# Mutational analysis of a nanobody against a UTRA domain-containing protein

The target was a UTRA domain-containing protein from Gammaproteobacteria.

Target sequence: RQVLAFEVMPAPPAIASLLRIKIDERIYFSRRVRYVDGKPLMLEDSYMPVKLFRNLSLSHLEGSKFDYIEKECGIIISGNYETLPPVLADKQLARSMNVPEQTPLLRLTSLSYSDSGEFLNYSGMFRNASEYQVDYHLRGVQAQSPLA

Starting nanobody (VHH), numbered sequentially along the chain: QVQLQESGGGLVQAGGSLTLSCAVSGLNLDYAAGGWFRQAPGKEREFVAAIRWSSGSTYYTDSVKGRFTISRDNAKNTVFLQMNSLKPEDTAVYYCAAGYYVDDDLASDEKYYYYWGQGTQVTVSS

All structures and binding outcomes described here were predicted computationally, and none was measured.

## G26→L

The first variant replaced G26, in the binder's CDR1, with leucine. The starting design, which served as the parent, had no reliably predicted position on the target, so no contacts could be assigned to the glycine. The variant ranked worse. Its placement was also uncertain, leaving no structural explanation for the decline.

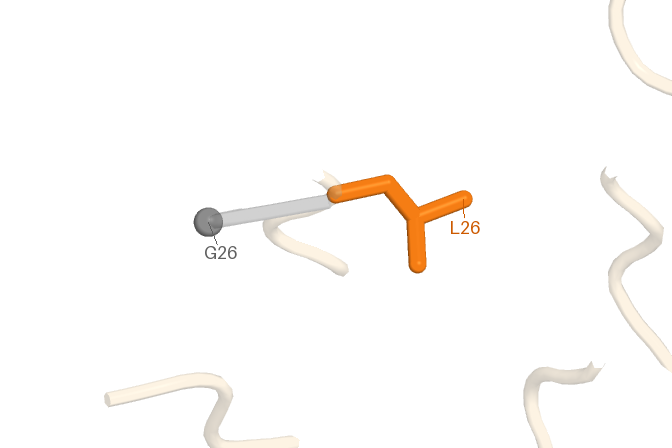
Binder mutation G26→L, with the old residue in gray and the new in orange; target residues, blue in the close-ups, are too distant to appear here. Only one of the repeated predictions is pictured each time, with dashes for its possible hydrogen bonds; the description keeps to bonds found in a majority of the models.

## L27→K

The neighboring binder residue, L27, likewise without defined contacts, was changed from a hydrophobic leucine to a positively charged lysine. This variant scored below the parent and was set aside. No dependable binding mode emerged from which to infer a cause.

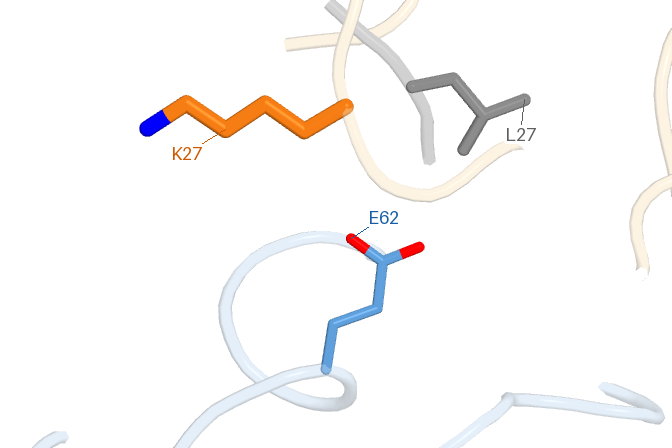
Binder mutation L27→K with target E62, the parent superimposed on the variant's pose.

## Y113→S

In the binder's CDR3, Y113 was reduced to serine, which kept a hydroxyl but removed the aromatic ring. The tyrosine had no established partner on the target. The mutation was expected to reduce affinity. The complex remained too uncertain to interpret, and the starting design stayed the parent.

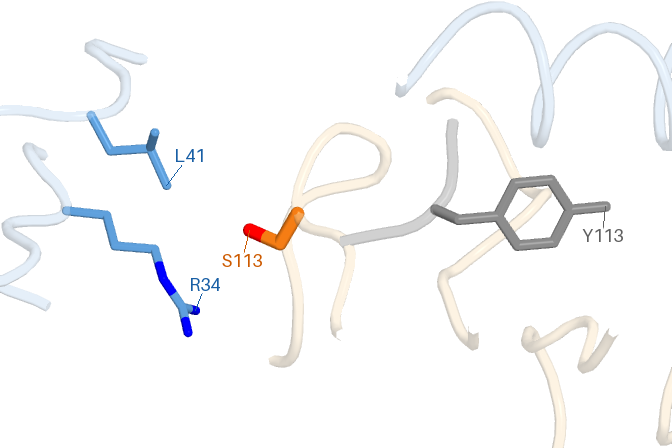
Binder mutation Y113→S with target R34 and L41, the parent overlaid on the variant's pose.

## K111→N

Binder K111, another CDR3 residue with no assignable contacts, became a shorter, neutral asparagine. The variant ranked better and became the parent.

The nanobody now adopted a well-defined position. The backbone of its N111 formed a hydrogen bond with the backbone of target L58, and the residue also hydrogen-bonded to target S59. Both partners lie in a helix, and a compact, uncharged amide may have suited this close approach better than a long, charged side chain.

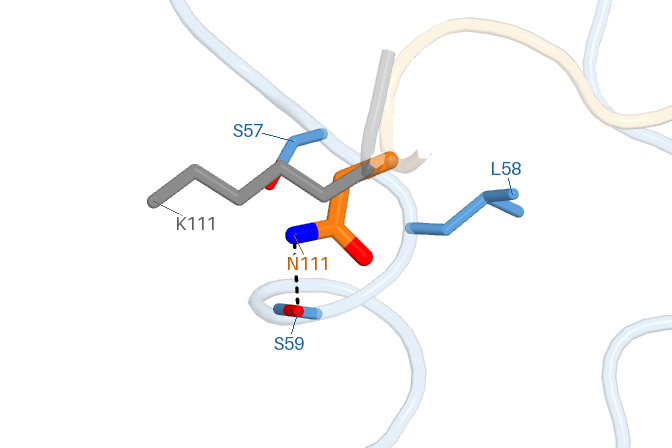
Binder mutation K111→N beside target S57, L58 and S59.

## Y112→R and Y115→A

Two CDR3 tyrosines were replaced together, Y112 by arginine and Y115 by alanine. Binder Y112 had rested against the target loop of N55, L56 and S57, hydrogen-bonding to the N55 backbone. Binder Y115 had packed against target E7 and hydrogen-bonded to it.

The variant scored far below the parent and could not be placed reliably. Loss of aromatic packing was a plausible cause, although the effects of the two mutations could not be separated.

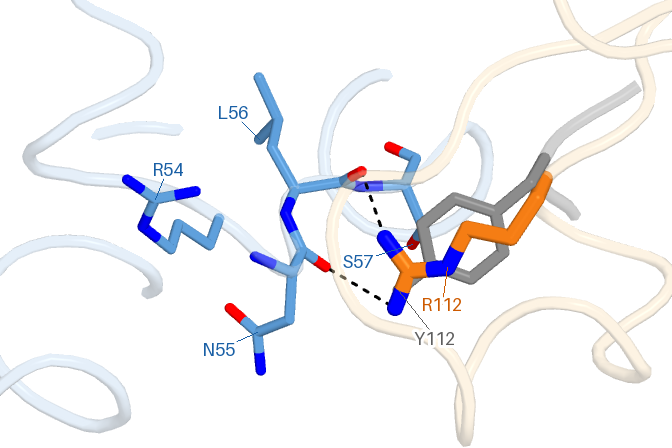
Binder mutation Y112→R alongside target R54, N55, L56 and S57.

## Y114→P

Proline was substituted for binder Y114 in CDR3. The tyrosine had hydrogen-bonded to the backbone of target V3 and L4 and had packed against target V3, L4, A5, F6 and L58. The variant ranked far worse than the parent, and its binding mode was unresolved. Proline removes both the aromatic ring and the hydroxyl while restricting the backbone, changes that the loop apparently could not accommodate in this sequence context.

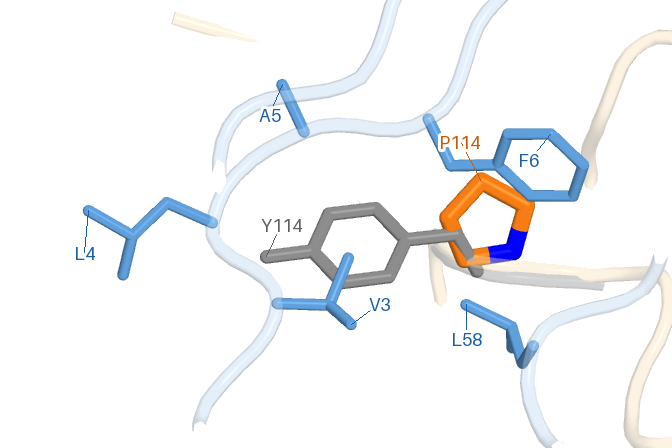
Binder mutation Y114→P, overlaid on the parent's pose, with target V3, L4, A5, F6 and L58.

## L27→N and Y31→W

In CDR1, binder L27, which lay against target E7, became asparagine. At the same time binder Y31, which touched target V8, M9, P10 and R26, became tryptophan. The pair was expected to reduce affinity greatly, and no trustworthy complex was obtained. Either the polar replacement for leucine or the bulkier ring could have disturbed the fit, but neither was tested alone.

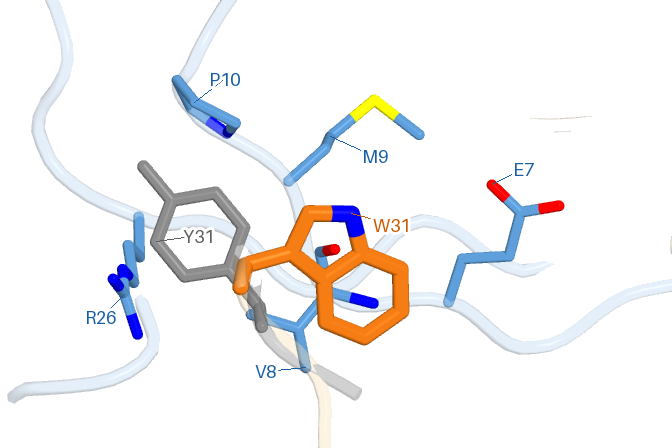
Binder mutation Y31→W among target E7, V8, M9, P10 and R26.

## N111→D

Binder N111, hydrogen-bonded to target L58 and S59, was exchanged for aspartate, which is similar in shape but negatively charged. The variant scored far below the parent and had no clear position on the target. Since both lysine and aspartate fared worse than asparagine, this site appeared to favor a neutral amide, and a short side chain alone was insufficient.

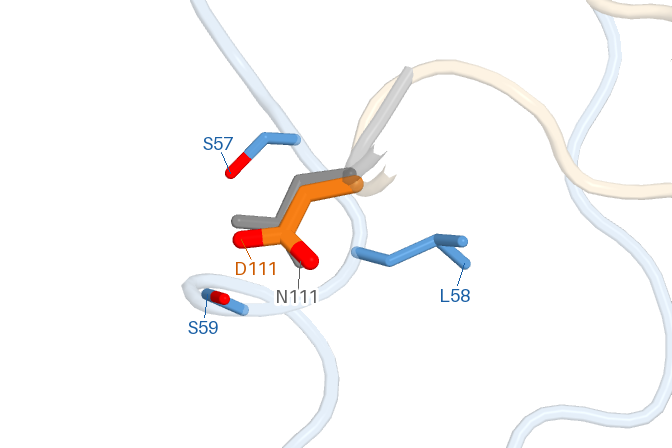
Binder mutation N111→D, superimposed on the parent's pose, near target S57, L58 and S59.

## Y101→F and Y114→P

This variant combined two CDR3 mutations. Binder Y101, which made no persistent contact with the target, became phenylalanine. Binder Y114, which engaged target V3 through F6 as well as L58, became proline. The variant ranked far better than the parent, and both mutations were carried forward alongside K111→N.

Binder P114 packed against target F6 and L58, and binder V102 gained a contact with target V50. F101 itself still had no stable target partner. Yet its missing hydroxyl was the only difference from the unfavorable variant with Y114→P alone, so the effect of proline depended on position 101. The contacts did not reveal why, although phenylalanine may have let the loop settle into a shape compatible with proline.

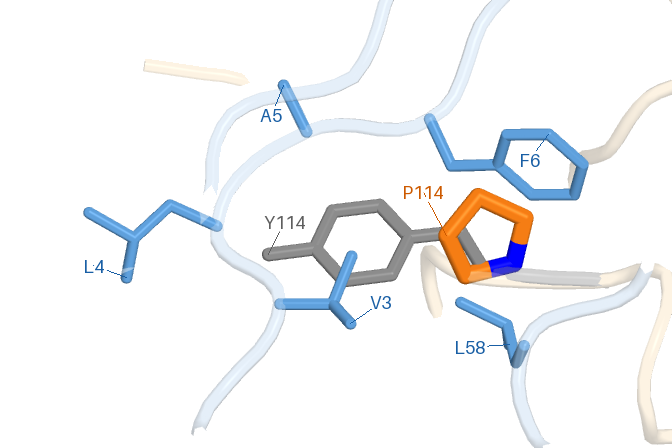
Binder mutation Y114→P beside target V3, L4, A5, F6 and L58.

## D103→A

Binder D103 in CDR3, which formed a salt bridge with R54 in a target loop, was trimmed to alanine. The mutation was expected to reduce affinity and was not kept. Alanine made no lasting contact with the target, suggesting that the charge pair had contributed to the interface.

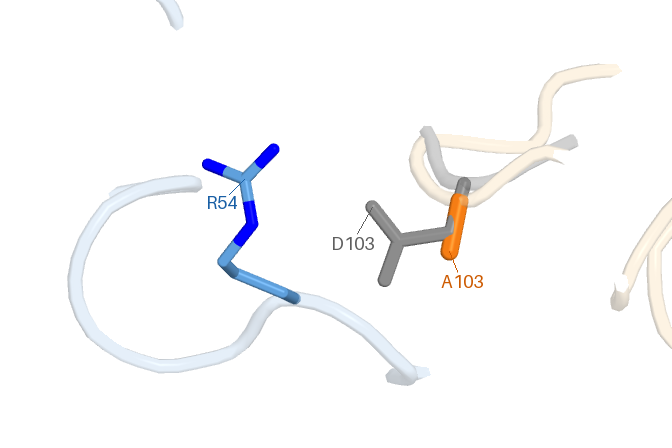
Binder mutation D103→A opposite target R54.

## D103→I

The same binder aspartate, still paired with target R54 in the parent, was next replaced by isoleucine. This variant ranked far worse, and its placement became uncertain. Like alanine, isoleucine cannot form the salt bridge. Its branched, hydrophobic bulk may also have crowded the arginine or distorted the binder's loop, which would account for the larger penalty.

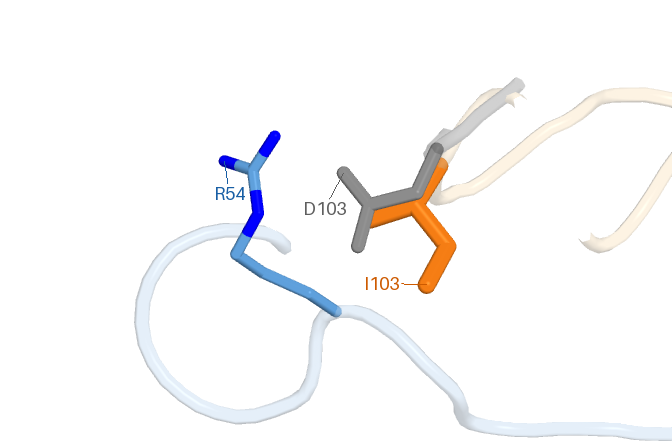
Binder mutation D103→I, overlaid on the parent's pose, with target R54.

## Y100→F

Binder Y100 in CDR3 lay across F6, E7 and V8 of a target strand. Changing it to phenylalanine removed only the hydroxyl. The variant scored about level with the parent, which was retained. The new ring still touched target E7 and V8, though no longer F6, and the hydroxyl appeared to contribute little.

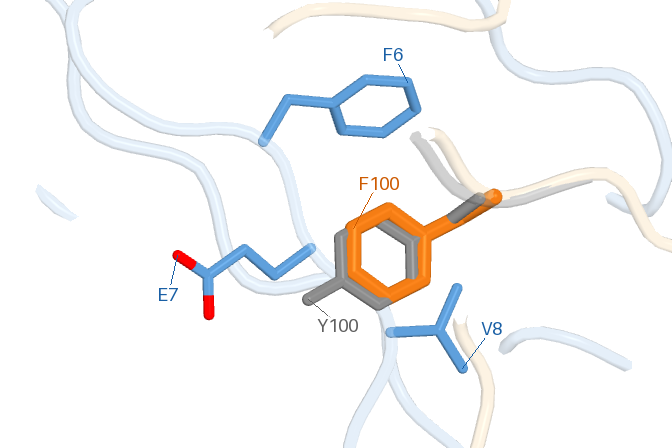
Binder mutation Y100→F against target F6, E7 and V8.

## V102→K and Y112→V

Lysine replaced binder V102, which had packed against target V50 and R54, while valine replaced binder Y112, which had covered target N55, L56 and S57. Together the mutations were expected to reduce affinity sharply. No reliable binding mode remained. A positive charge near target R54 and the loss of the tyrosine's packing and hydrogen bond were both plausible causes, but their shares were unknown.

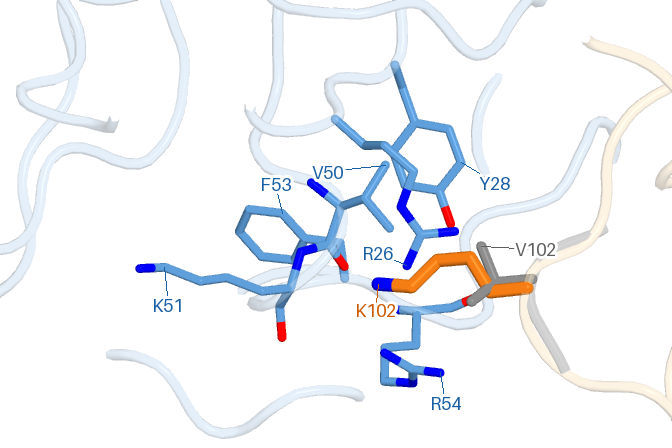
Binder mutation V102→K, placed on the parent's pose, among target residues including Y28, V50 and R54.

## Y112→G

Binder Y112 was then mutated on its own to glycine, removing the side chain from a residue that packed along target N55 to S57 and hydrogen-bonded to the N55 backbone. The variant scored far below the parent.

Glycine held no consistent contact, and the nanobody shifted on the target. Binder L27 lost target E7, binder L106 lost target N55, and the salt bridge from binder D103 to target R54 disappeared. The tyrosine therefore seemed to anchor the wider interface, although the flexibility of glycine may have added to the disruption.

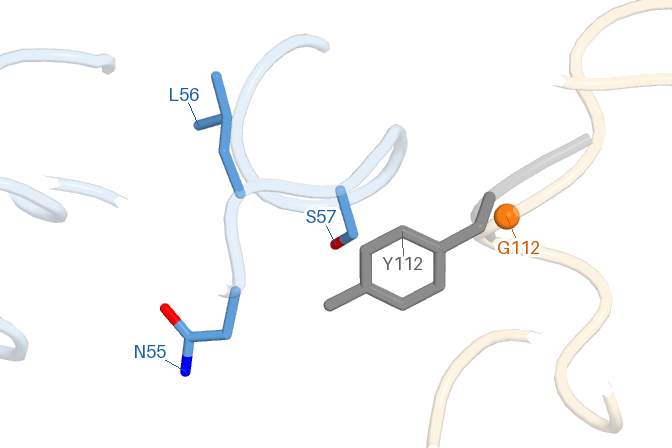
Binder mutation Y112→G next to target N55, L56 and S57.

## Y100→I

Binder Y100, whose ring spanned target F6, E7 and V8, was changed to the smaller, branched isoleucine. The mutation was expected to enhance affinity, and this variant became the parent.

Binder I100 touched only target F6, while binder V102 gained packing against target Y28. Because phenylalanine had made little difference here, the benefit probably came from replacing the aromatic ring with a compact aliphatic group, perhaps letting the adjacent part of the loop fit more closely.

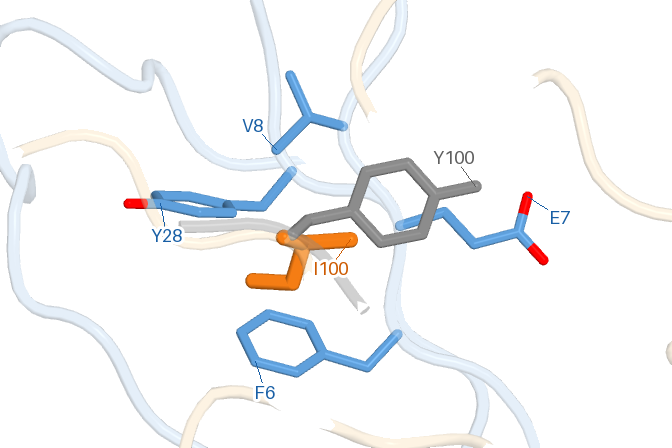
Binder mutation Y100→I with target F6, E7, V8 and Y28.

## P114→Y

Binder P114, seated against target F6 and L58, was returned to the original tyrosine. The variant ranked far worse than the parent and could not be positioned with confidence. Tyrosine had been preferred when the binder carried Y100 and Y101, whereas proline was preferred with I100 and F101. This reversal supported the inference that these CDR3 positions acted together to shape the loop.

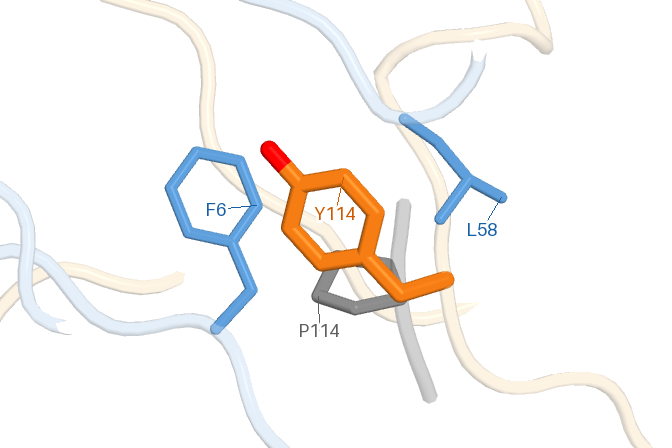
Binder mutation P114→Y near target F6 and L58.

## P114→N and Y115→F

Binder P114 became asparagine, and the adjacent Y115 became phenylalanine. The proline had contacted target F6 and L58, while the tyrosine had packed against target E7 and hydrogen-bonded to both E7 and the F6 backbone. The variant scored far below the parent.

Binder N114 retained only target L58, and F115 had no persistent partner. Binder I100 gained target E7, but in CDR1, L27 lost target E7 and Y31 lost target R26. Removing the proline's rigidity, the tyrosine's hydroxyl or both may have loosened the fit along the target strand.

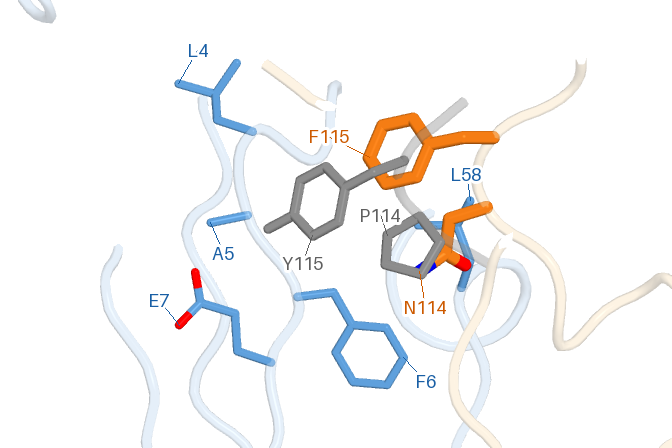
Binder mutations P114→N and Y115→F with target L4, A5, F6, E7 and L58.

## Y112→M and P114→G

Methionine replaced binder Y112, which lay on target N55 to S57, and glycine replaced binder P114, which met target F6 and L58. The combination was expected to reduce affinity greatly, and the predicted complex was unreliable. Both mutations exchanged a rigid ring for a more flexible residue, which probably weakened packing and loop organization, though neither could be blamed individually.

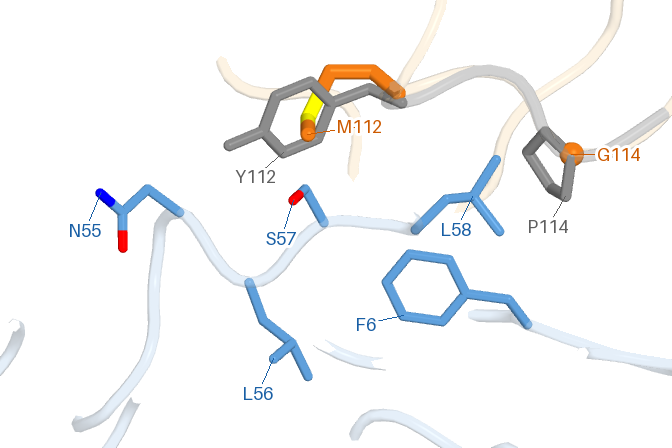
Binder mutations Y112→M and P114→G, overlaid on the parent's pose, with target F6, N55, L56, S57 and L58.

## Y100→I, Y101→F, K111→N and Y114→P together

The best design overall carried these four CDR3 mutations. It ranked far better than the starting nanobody and had a confidently predicted interface.

Final sequence: QVQLQESGGGLVQAGGSLTLSCAVSGLNLDYAAGGWFRQAPGKEREFVAAIRWSSGSTYYTDSVKGRFTISRDNAKNTVFLQMNSLKPEDTAVYYCAAGIFVDDDLASDENYYPYWGQGTQVTVSS

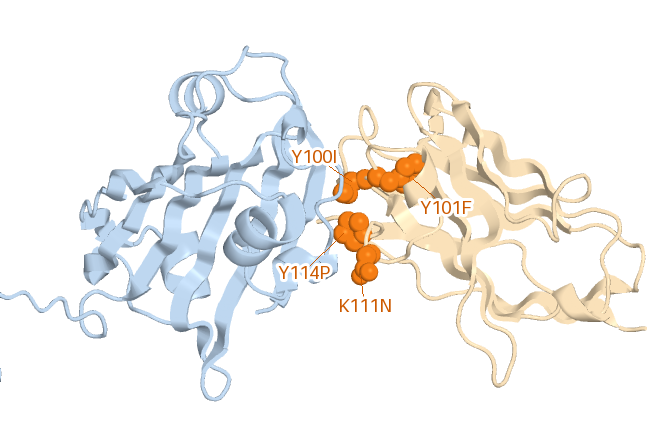
The whole final complex, with the target in pale blue, the binder in pale orange and the side chains that differ from the start as orange spheres.

The predictions favored a binder that engaged two regions of the target. Along the target's loop and helix from R54 to S59, they favored an aspartate at binder position 103 to pair with R54, a tyrosine at 112 to cover N55 to S57, and a neutral asparagine at 111 to hydrogen-bond with L58 and S59. Binder L106 added packing against target N55, and the small hydrophobic V102 met target Y28 and V50 nearby.

Around target F6 and its strand, the predictions favored compact nonpolar residues: isoleucine at binder position 100 and proline at 114, the latter only when accompanied by phenylalanine at 101. Binder Y115 supplied hydrogen bonds to target F6 and E7. From CDR1, L27 packed against target E7 and Y31 against target V8 to P10 and R26. The evidence for binder L27, Y31, V102 and Y115 was less direct, since at this interface they were changed only in pairs, and L106 was never varied.

The predictions disfavored a charged residue at binder position 111, a nonpolar replacement for D103, removal of the Y112 ring, and separation of P114 from F101. That last dependence suggested that a mutation should be judged together with the rest of its loop, including residues that make no steady contact with the target.